# Nanobody variants against a bacterial CGGC domain-containing protein

Target, a bacterial CGGC domain-containing protein: MMTKVGIIGCKLRWDMGCPRYSSHVSCFLACMNKKGAFSNLEDPVVVSFCSCNGCPGKGRFEKAEIMKNDLKVDVIMLASCCYKPPKCTNIDQSARDIEEKLKIRVIRGTVTESCGEMSSKK

Starting nanobody, numbered sequentially along the chain: EVQLVESGGGLVQPGGSLRLSCAASGFTFSRNDMSWVRQAPGKGLEWIGRINPKGKTNYNPSLQSLVTISRDNSKNTLYLQMNSLRAEDTATYYCARDTWDIEESDHWGQGTTVTVSS

The two are predicted to dock like this:
């Protein structure tokens, strides 16, 4: 029943941390409160959290592979920071590659439920 | 209601400089990270940079030599200084509250247009 989660975030924003908090906390808060993309997961627990190694998404597949094979995560989540403008240029292809080659569920976003679209009109 | 209003756009010659402003209301500006983004005609959004409440900045590496973001918390105003402007800097420039509070909607303005042309 516990869902083991690995999260991969955006290197471009990694050094400043999450907006408002300066640390990497928003994904943990979303998980703890079962909000955003965590709202449909059964008892989610974040077991690993990292960034890629540089734009565009360098090393992301290899980190996902370690999460699946060595850490035994059930799902890999690509953090919402990968989708904020400017959206990571290869994030959609990375999601497909991880899902298809590693045979593991990939969720696009963490703190948001719909991370394919980066803006909406007021 | 959250409102962000960009101003200061216009026509500028190549090599010129321009300072954009963003007036904020409806939220505690001094507690929020803020960002500048832009969209050139027919292109996707491009992130310029972020500034935290204490003034620490983080820039898109491809733009960091051309732009400076600053803020005045006493005036609820965000600034973007752009120098050595080129034709490819022609775009609509938007300020945004750089947050994704779990239940928050999109927080960005209507934009101000900068045209770099002879």
């Amino acid at each position: 029943m516990m869902t083991k989660v690995g999260i991969i975030g955006c290197k471009l924003r990694w050094d400043m941390g999450c907006p408002r908090y300066s640390s990497h906390v928003s994904c943990f808060l979303a998980c703890m409160n079962k909000k955003g993309a965590f709202s449909n997961l059964e008892d989610p627990v974040v077991v690993s959290f990292c960034s890629c190694n540089g734009c565009p998404g360098k090393g992301r597949f290899e980190k996902a592979e370690i999460m699946k094979n060595d850490l035994k995560v059930d799902v890999i989540m690509l953090a919402s920071c990968c989708y904020k403008p400017p959206k990571c240029t290869n994030i959609d292809q990375s999601a497909r590659d991880i899902e298809e080659k590693l045979k593991i569920r990939v969720i696009r976003g963490t703190v948001t439920e719909s991370c394919g679209e980066m803006s909406s009109k007021k | 209601e959250v409102q962000l209003v960009e101003s200061g756009g216009g026509l500028v010659q190549p090599g010129g400089s321009l300072r954009l402003s963003c007036a904020a209301s409806g939220f505690t500006f001094s507690r929020n990270d803020m960002s500048w983004v832009r969209q050139a005609p027919g292109k996707g959004l491009e992130w310029i940079g972020r500034i935290n409440p204490k003034g620490k900045t983080n820039y898109n590496p491809s733009l960091q030599s051309l732009v400076t973001i600053s803020r005045d918390n006493s005036k609820n105003t965000l600034y973007l200084q752009m120098n050595s402007l080129r034709a490819e800097d022609t775009a609509t420039y938007y300020c945004a509250r750089d947050t994704w509070d779990i239940e928050e909607s999109d927080h960005w303005g209507q934009g101000t247009t900068v045209t770099v042309s002879s």

All structures and binding effects here are computed predictions, so they may be mistaken.

## The CDR3 loop

The first variant is W100→L, in the binder's CDR3, where the tryptophan rests against target P19, C81, K84 and V111. It is predicted to bind far better and becomes the working design. Leucine keeps P19, C81 and K84, gives up V111 and reaches target S26 and S80, with a backbone hydrogen bond to S26. Contacts also shift farther away, with binder V37 and L45 meeting target P86 and binder K56 meeting target M16. The smaller hydrophobic side chain probably lets the whole nanobody sit more snugly.

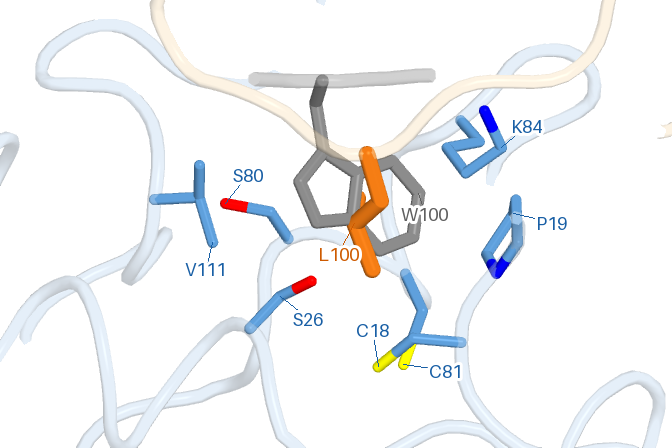
W100→L near target P19, S26, S80, C81 and K84, with the old side chain gray, the new one orange and target residues blue. In every panel, a dashed line is a polar contact in that particular model; the text follows the consensus of the predictions, so the two can differ.

Next is D101→E/S105→I, in the same loop. Binder D101 forms a salt bridge with target R20, while S105 only grazes target S120. The pair is expected to reduce affinity and is dropped. E101 preserves the bridge and adds a hydrogen bond to target Y21, but I105 finds no lasting partner, and binder L100 loses its packing against target S26. Disturbing the neighboring leucine may cost more than the new bond returns, though either swap could be responsible.

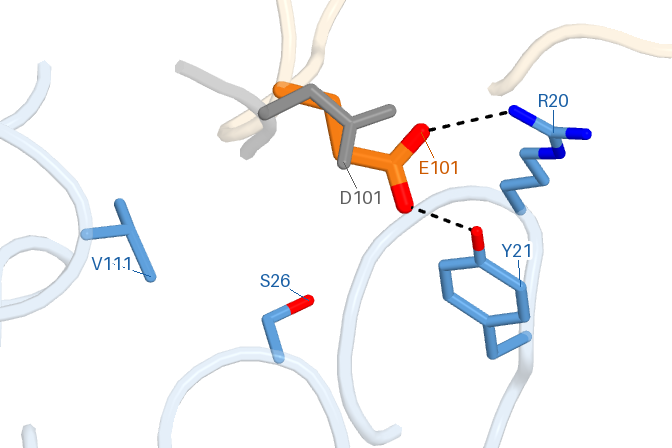
D101→E beside target R20, Y21, S26 and V111.

I102→P/H107→Y replaces an isoleucine lying against target K35 and V111 and a histidine that brushes target S120. This variant is predicted to bind better, and both swaps join the working design. P102 retains only V111, Y107 has no persistent contact, and binder L100 loses its hydrogen bond to target S26, so the contacts don't explain the gain. Proline might stiffen the loop, but its effect cannot be separated here from that of the tyrosine.

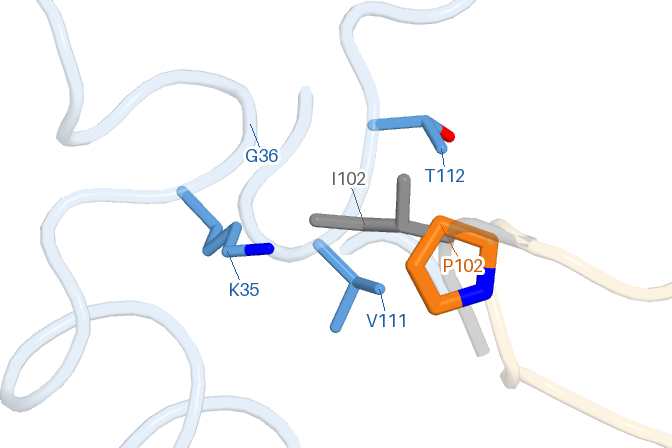
I102→P with target K35, G36, V111 and T112.

## Around target M16, P19 and R20

In CDR2, T57→G removes a side chain that makes only glancing contact with target M16. The swap is predicted to be tolerated, with no real change, and the working design keeps threonine. Glycine stays just within reach of M16, while some contacts elsewhere drop out, including the hydrogen bond from binder R50 to the M16 backbone. The threonine side chain seems to contribute little.

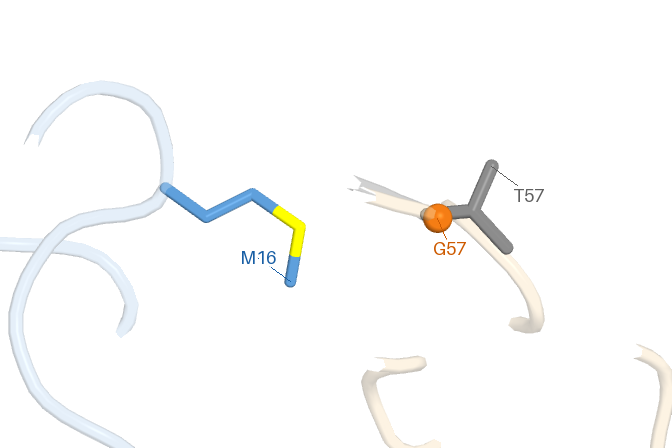
T57→G next to target M16.

D33→H/N58→W changes CDR1 and CDR2 together. Binder D33 sits against target P19 and hydrogen-bonds to the backbone of target R20, and binder N58 leans on target M16. The combination is predicted to be very damaging and is discarded. No reliable binding arrangement emerges, so there are no new contacts to read. Both swaps put rings where short polar side chains meet the target loop, which could crowd it.

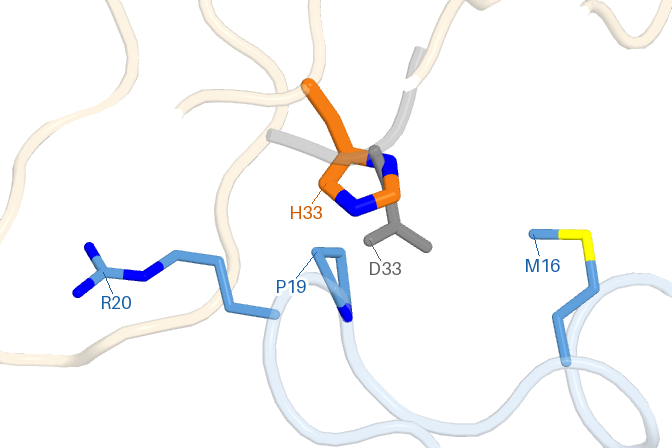
D33→H with target M16, P19 and R20.

D33→I/N58→V puts branched hydrophobic residues at those same sites, facing target P19 and R20 and target M16 respectively. Affinity is expected to fall sharply, and the working design stands. The complex again cannot be modelled with confidence. Valine is compact, so large rings are not the only way to upset this region. A plausible common factor is the loss of aspartate, whose carboxylate is well suited to accepting a hydrogen bond from a backbone amide.

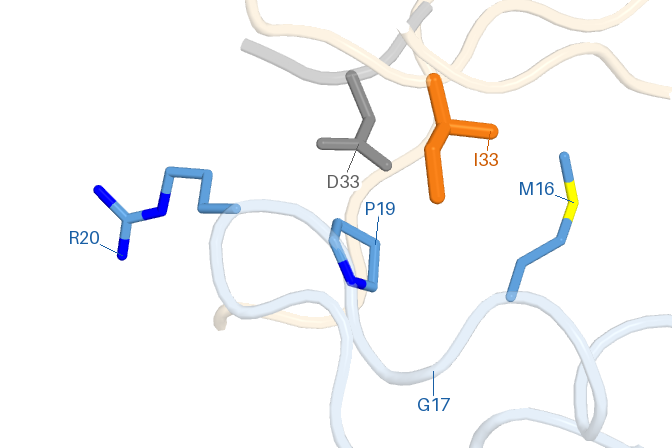
D33→I alongside target M16, G17, P19 and R20.

K56→S/L100→W shortens a CDR2 lysine that lies on target M16 and returns tryptophan to the site where leucine now touches target C18, P19, S80, C81 and K84. It is predicted to bind worse, so neither swap is kept. S56 hardly reaches M16. W100 loses C18 and picks up target V111, which binder P102 no longer touches. This agrees with the first variant's preference for leucine, although the lost lysine packing may add to the cost.

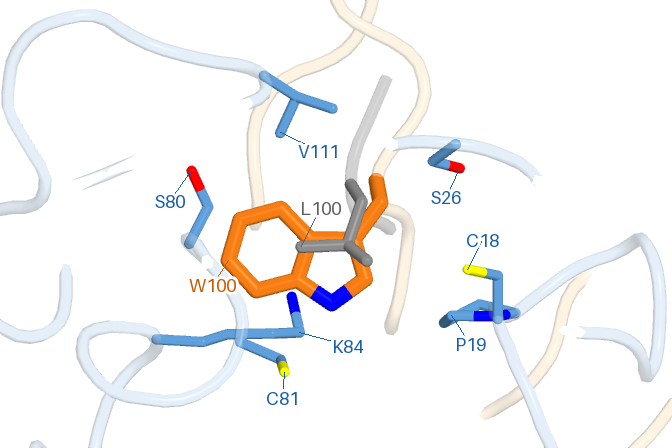
L100→W among target C18, P19, S80, C81, K84 and V111.

In N58→F/E104→Q, the CDR2 asparagine contacts target M16, whereas the CDR3 glutamate has no regular partner in the working design. This variant is predicted to bind far worse and is set aside. It yields no trustworthy placement on the target. Phenylalanine may fit poorly where a small amide sits, but the second swap also removes a negative charge from a binder facing several basic residues, so the blame is unresolved.

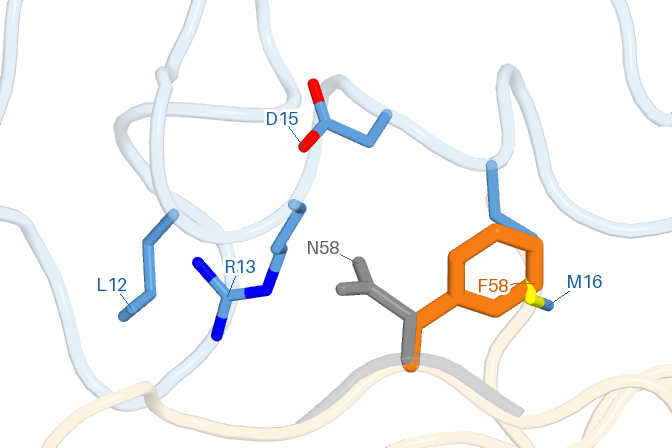
N58→F, laid onto the earlier design's pose, near target L12, R13, D15 and M16.

D33→Y/I51→V exchanges the aspartate at target P19 and R20 and trims a CDR2 isoleucine that skims target M16. The swaps are expected to reduce affinity greatly and are not carried forward. With the bound geometry uncertain, only the old contacts offer a guide. They point toward position 33, where a bulky ring replaces a short hydrogen-bonding acid.

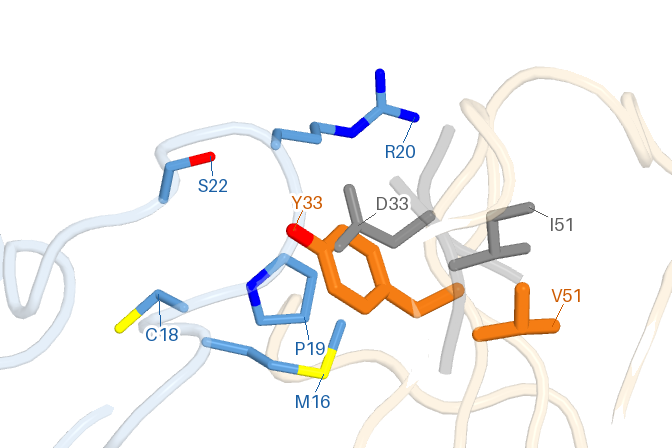
D33→Y/I51→V with target M16, C18, P19, R20 and S22.

## From the target's M16 loop across to K84

R50→Y/L100→I alters two residues that both touch target P19. Binder R50, in CDR2, also lies against target M16 and hydrogen-bonds to the backbone of M16 and G17, while L100 extends to target C18, S80, C81 and K84. The variant is predicted to be severely damaging, leaving the working design unchanged. No convincing complex is found. Tyrosine probably cannot reproduce arginine's reach to backbone carbonyls, and isoleucine branches closer to the main chain than leucine does. Either could spoil the fit.

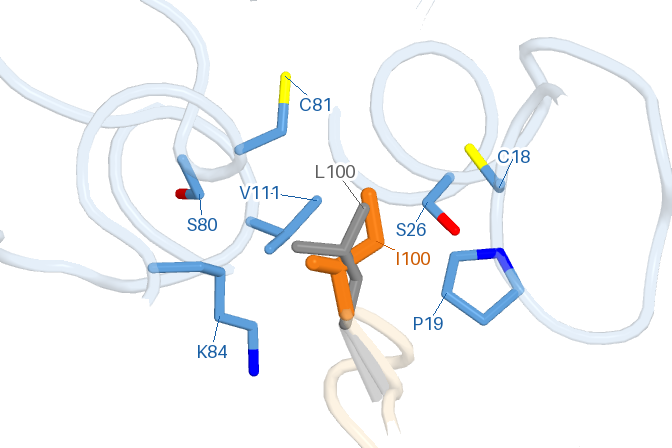
L100→I surrounded by target C18, P19, S26, S80, C81 and K84.

D98→G/D106→E involves two CDR3 aspartates, each salt-bridged to target K84. Much worse binding is predicted, and both aspartates stay. The model is too uncertain to show new contacts. Glycine removes one charge and loosens the backbone, while glutamate moves the other charge outward, so the pairing with K84 or the shape of the loop may be disrupted.

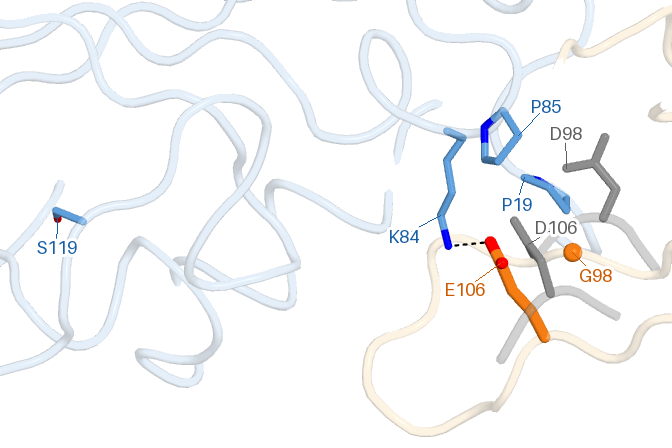
D98→G/D106→E near target P19, K84, P85 and S119.

I51→V now appears alone, at the CDR2 position on the fringe of target M16. Predicted binding is essentially unchanged, and the swap is not adopted. Valine makes the same faint contact, although binder R50 loses its hydrogen bond to the M16 backbone. This suggests that the tyrosine accounts for most of the damage in D33→Y/I51→V.

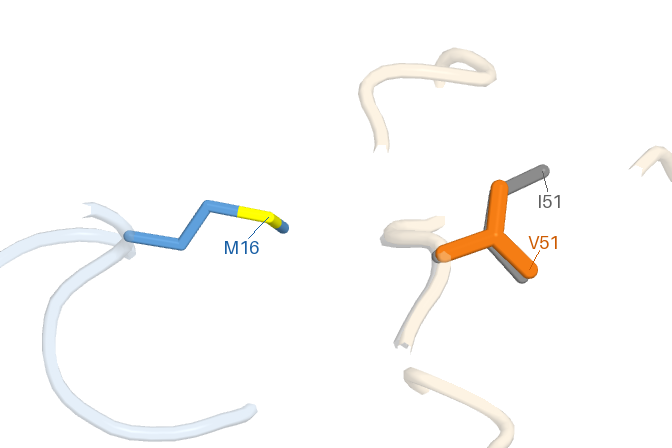
I51→V beside target M16.

D33→F is another single swap, replacing the CDR1 aspartate that meets target P19 and the R20 backbone. It is predicted to be highly damaging and is rejected. The nanobody has no dependable docked position, and this time no second swap shares the blame. Histidine, isoleucine, tyrosine and phenylalanine are all bulkier than aspartate and all lack its carboxylate, so size, charge and hydrogen bonding are each possible explanations.

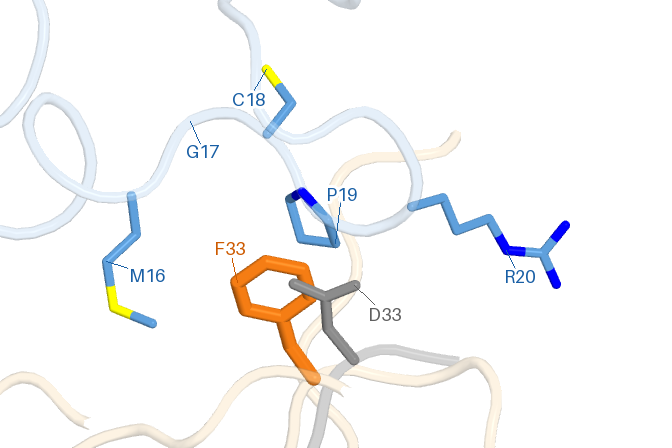
D33→F facing target M16, G17, C18, P19 and R20.

R50→V/P102→L removes the arginine that engages target M16, G17 and P19, along with the proline touching target V111. This pair is expected to reduce affinity substantially and is left behind. V50 still touches M16 but cannot make the arginine's hydrogen bonds. L102 spreads over target A30, K35 and V111, and the interface rearranges, with binder D33 gaining a salt bridge to target R13 and binder L45 leaving target P86. Losing the arginine's hold on the backbone is the likelier cause, though it is not isolated.

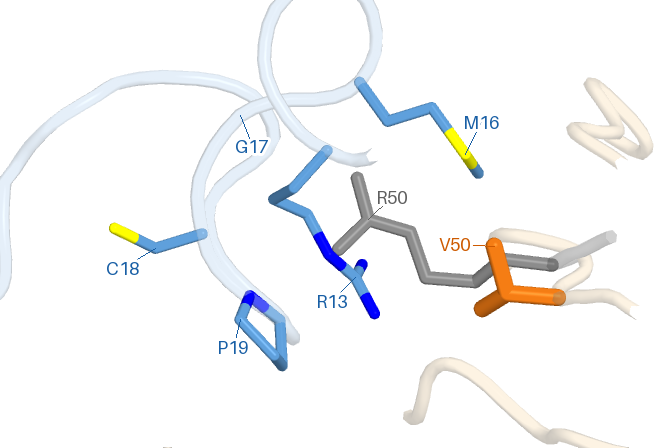
R50→V with target R13, M16, G17, C18 and P19.

## Target R13, R20 and the surrounding contacts

N32→W/D98→E combines a swap at a CDR1 asparagine that has no stable target contact with one at a CDR3 aspartate paired with target K84. It is predicted to be advantageous and becomes the working design. W32 lies against target R20, and E98 forms its salt bridge with target R13, while binder D106 still pairs with K84. Binder R50 trades its backbone hydrogen bond from target M16 to R13, and binder L100 regains its bond to target S26. An indole ring is a good partner for arginine, and glutamate's extra length may bring R13 within reach, but neither swap can be credited alone.

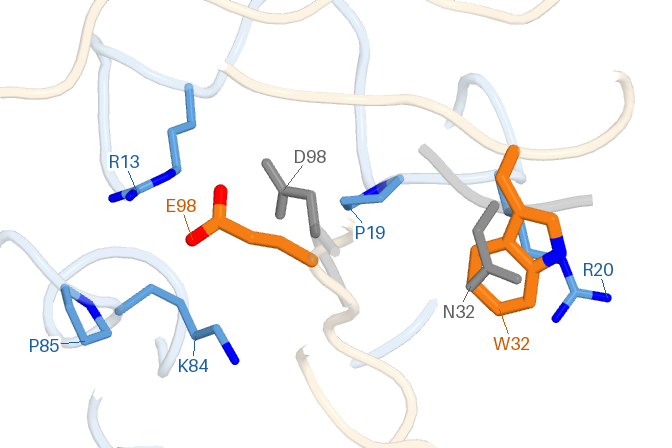
N32→W/D98→E among target R13, P19, R20, K84 and P85.

P102→I restores the starting residue at a CDR3 site where proline now only brushes target V111. It is predicted to bind about equally well, so proline remains. Isoleucine contacts target A30, K35 and V111. Binder D101 engages target R20 and Y21, while binder E104 loses the salt bridge it makes with R20 in the working design. The additional contacts bring no net benefit, and proline appears dispensable in this background.

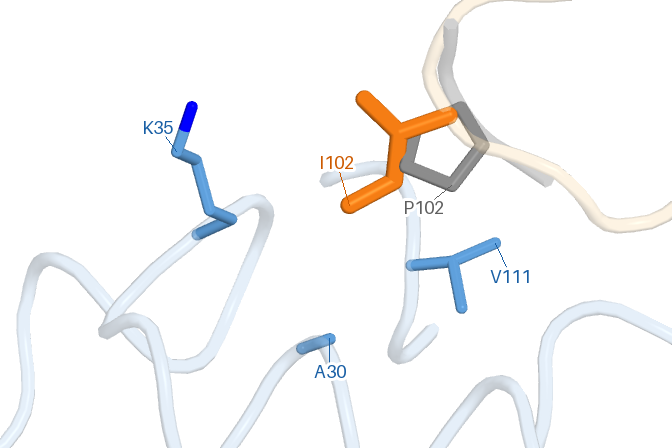
P102→I near target A30, K35 and V111.

T99→S takes a methyl group off a CDR3 residue whose backbone hydrogen-bonds to target K84. The variant is predicted to bind far worse, and threonine is retained. Serine makes the same bond, so the contacts leave this large effect unexplained. Threonine's branched side chain might help hold the loop in shape between binder E98 and L100.

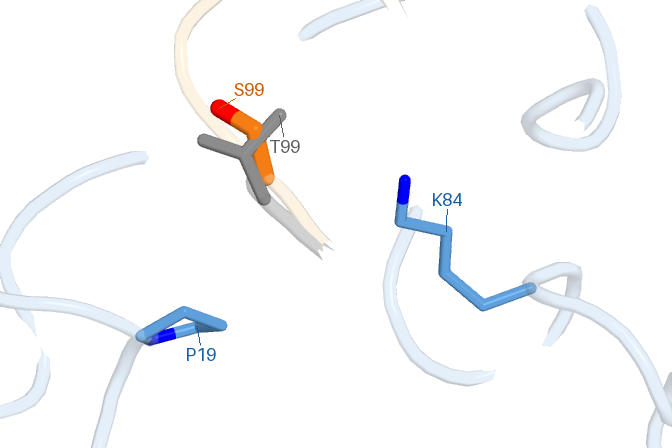
T99→S with target P19 and K84.

T57→S makes the same chemical change in CDR2, where the threonine lightly touches target M16. No appreciable change in affinity is expected, and the working design stays as it is. Serine remains at the edge of M16, and binder L45 loses contact with target P85. As with glycine, the result suggests that this position asks little of its side chain.

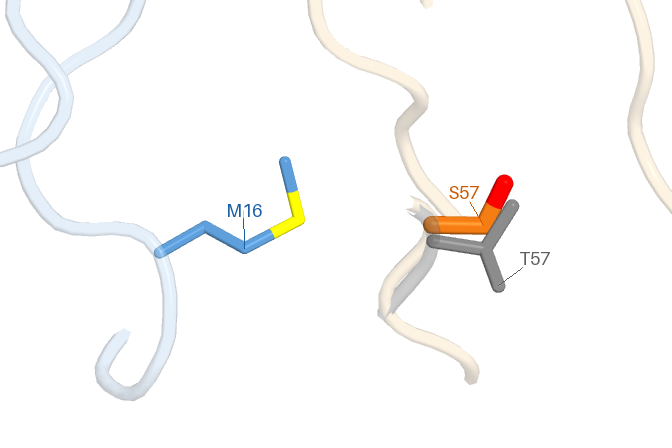
T57→S next to target M16.

## The whole interface

The best design overall carries N32→W/D98→E/W100→L/I102→P/H107→Y. It is predicted to bind far better than the start, with moderate confidence in the modelled interface.

Its sequence is: EVQLVESGGGLVQPGGSLRLSCAASGFTFSRWDMSWVRQAPGKGLEWIGRINPKGKTNYNPSLQSLVTISRDNSKNTLYLQMNSLRAEDTATYYCARETLDPEESDYWGQGTTVTVSS

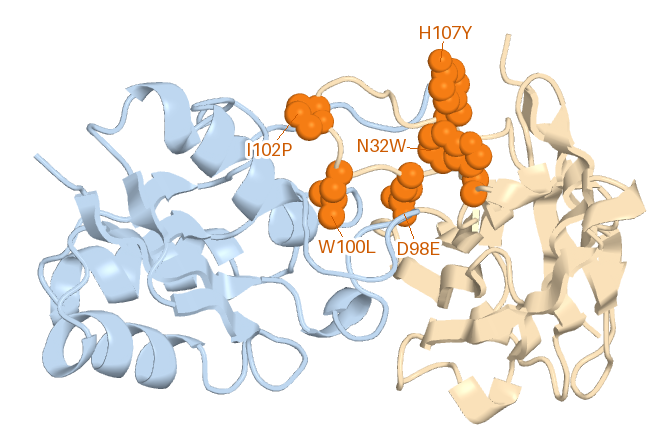
The final complex, with the target pale blue, the binder pale orange and side chains that differ from the start as orange spheres.

The predictions favor a binder that fits a medium-sized hydrophobic side chain against target C18, P19, S80, C81 and K84. Leucine at binder position 100 is clearly preferred to tryptophan, and it goes with threonine at 99, where even serine is costly.

Along the neighboring target loop, they favor polar side chains that can bond to backbone: binder D33 to target R20, R50 to target R13 and G17, and N58 to target L12. The case is strongest for D33, since R50 and N58 change only alongside other swaps. Aromatic or aliphatic replacements are best avoided at all three.

Around these, the favored design meets the target's basic residues with acids, pairing binder E98 with R13, E104 with R20 and D106 with K84, and it lays binder W32 against R20. Hydrophobic framework residues L45, W47 and W108 cover target L12, P85 and P86 in the model, though no variant tests them. Binder positions 51, 57 and 102 accept the single swaps tried there, but extra contacts alone are no assurance of better predicted binding.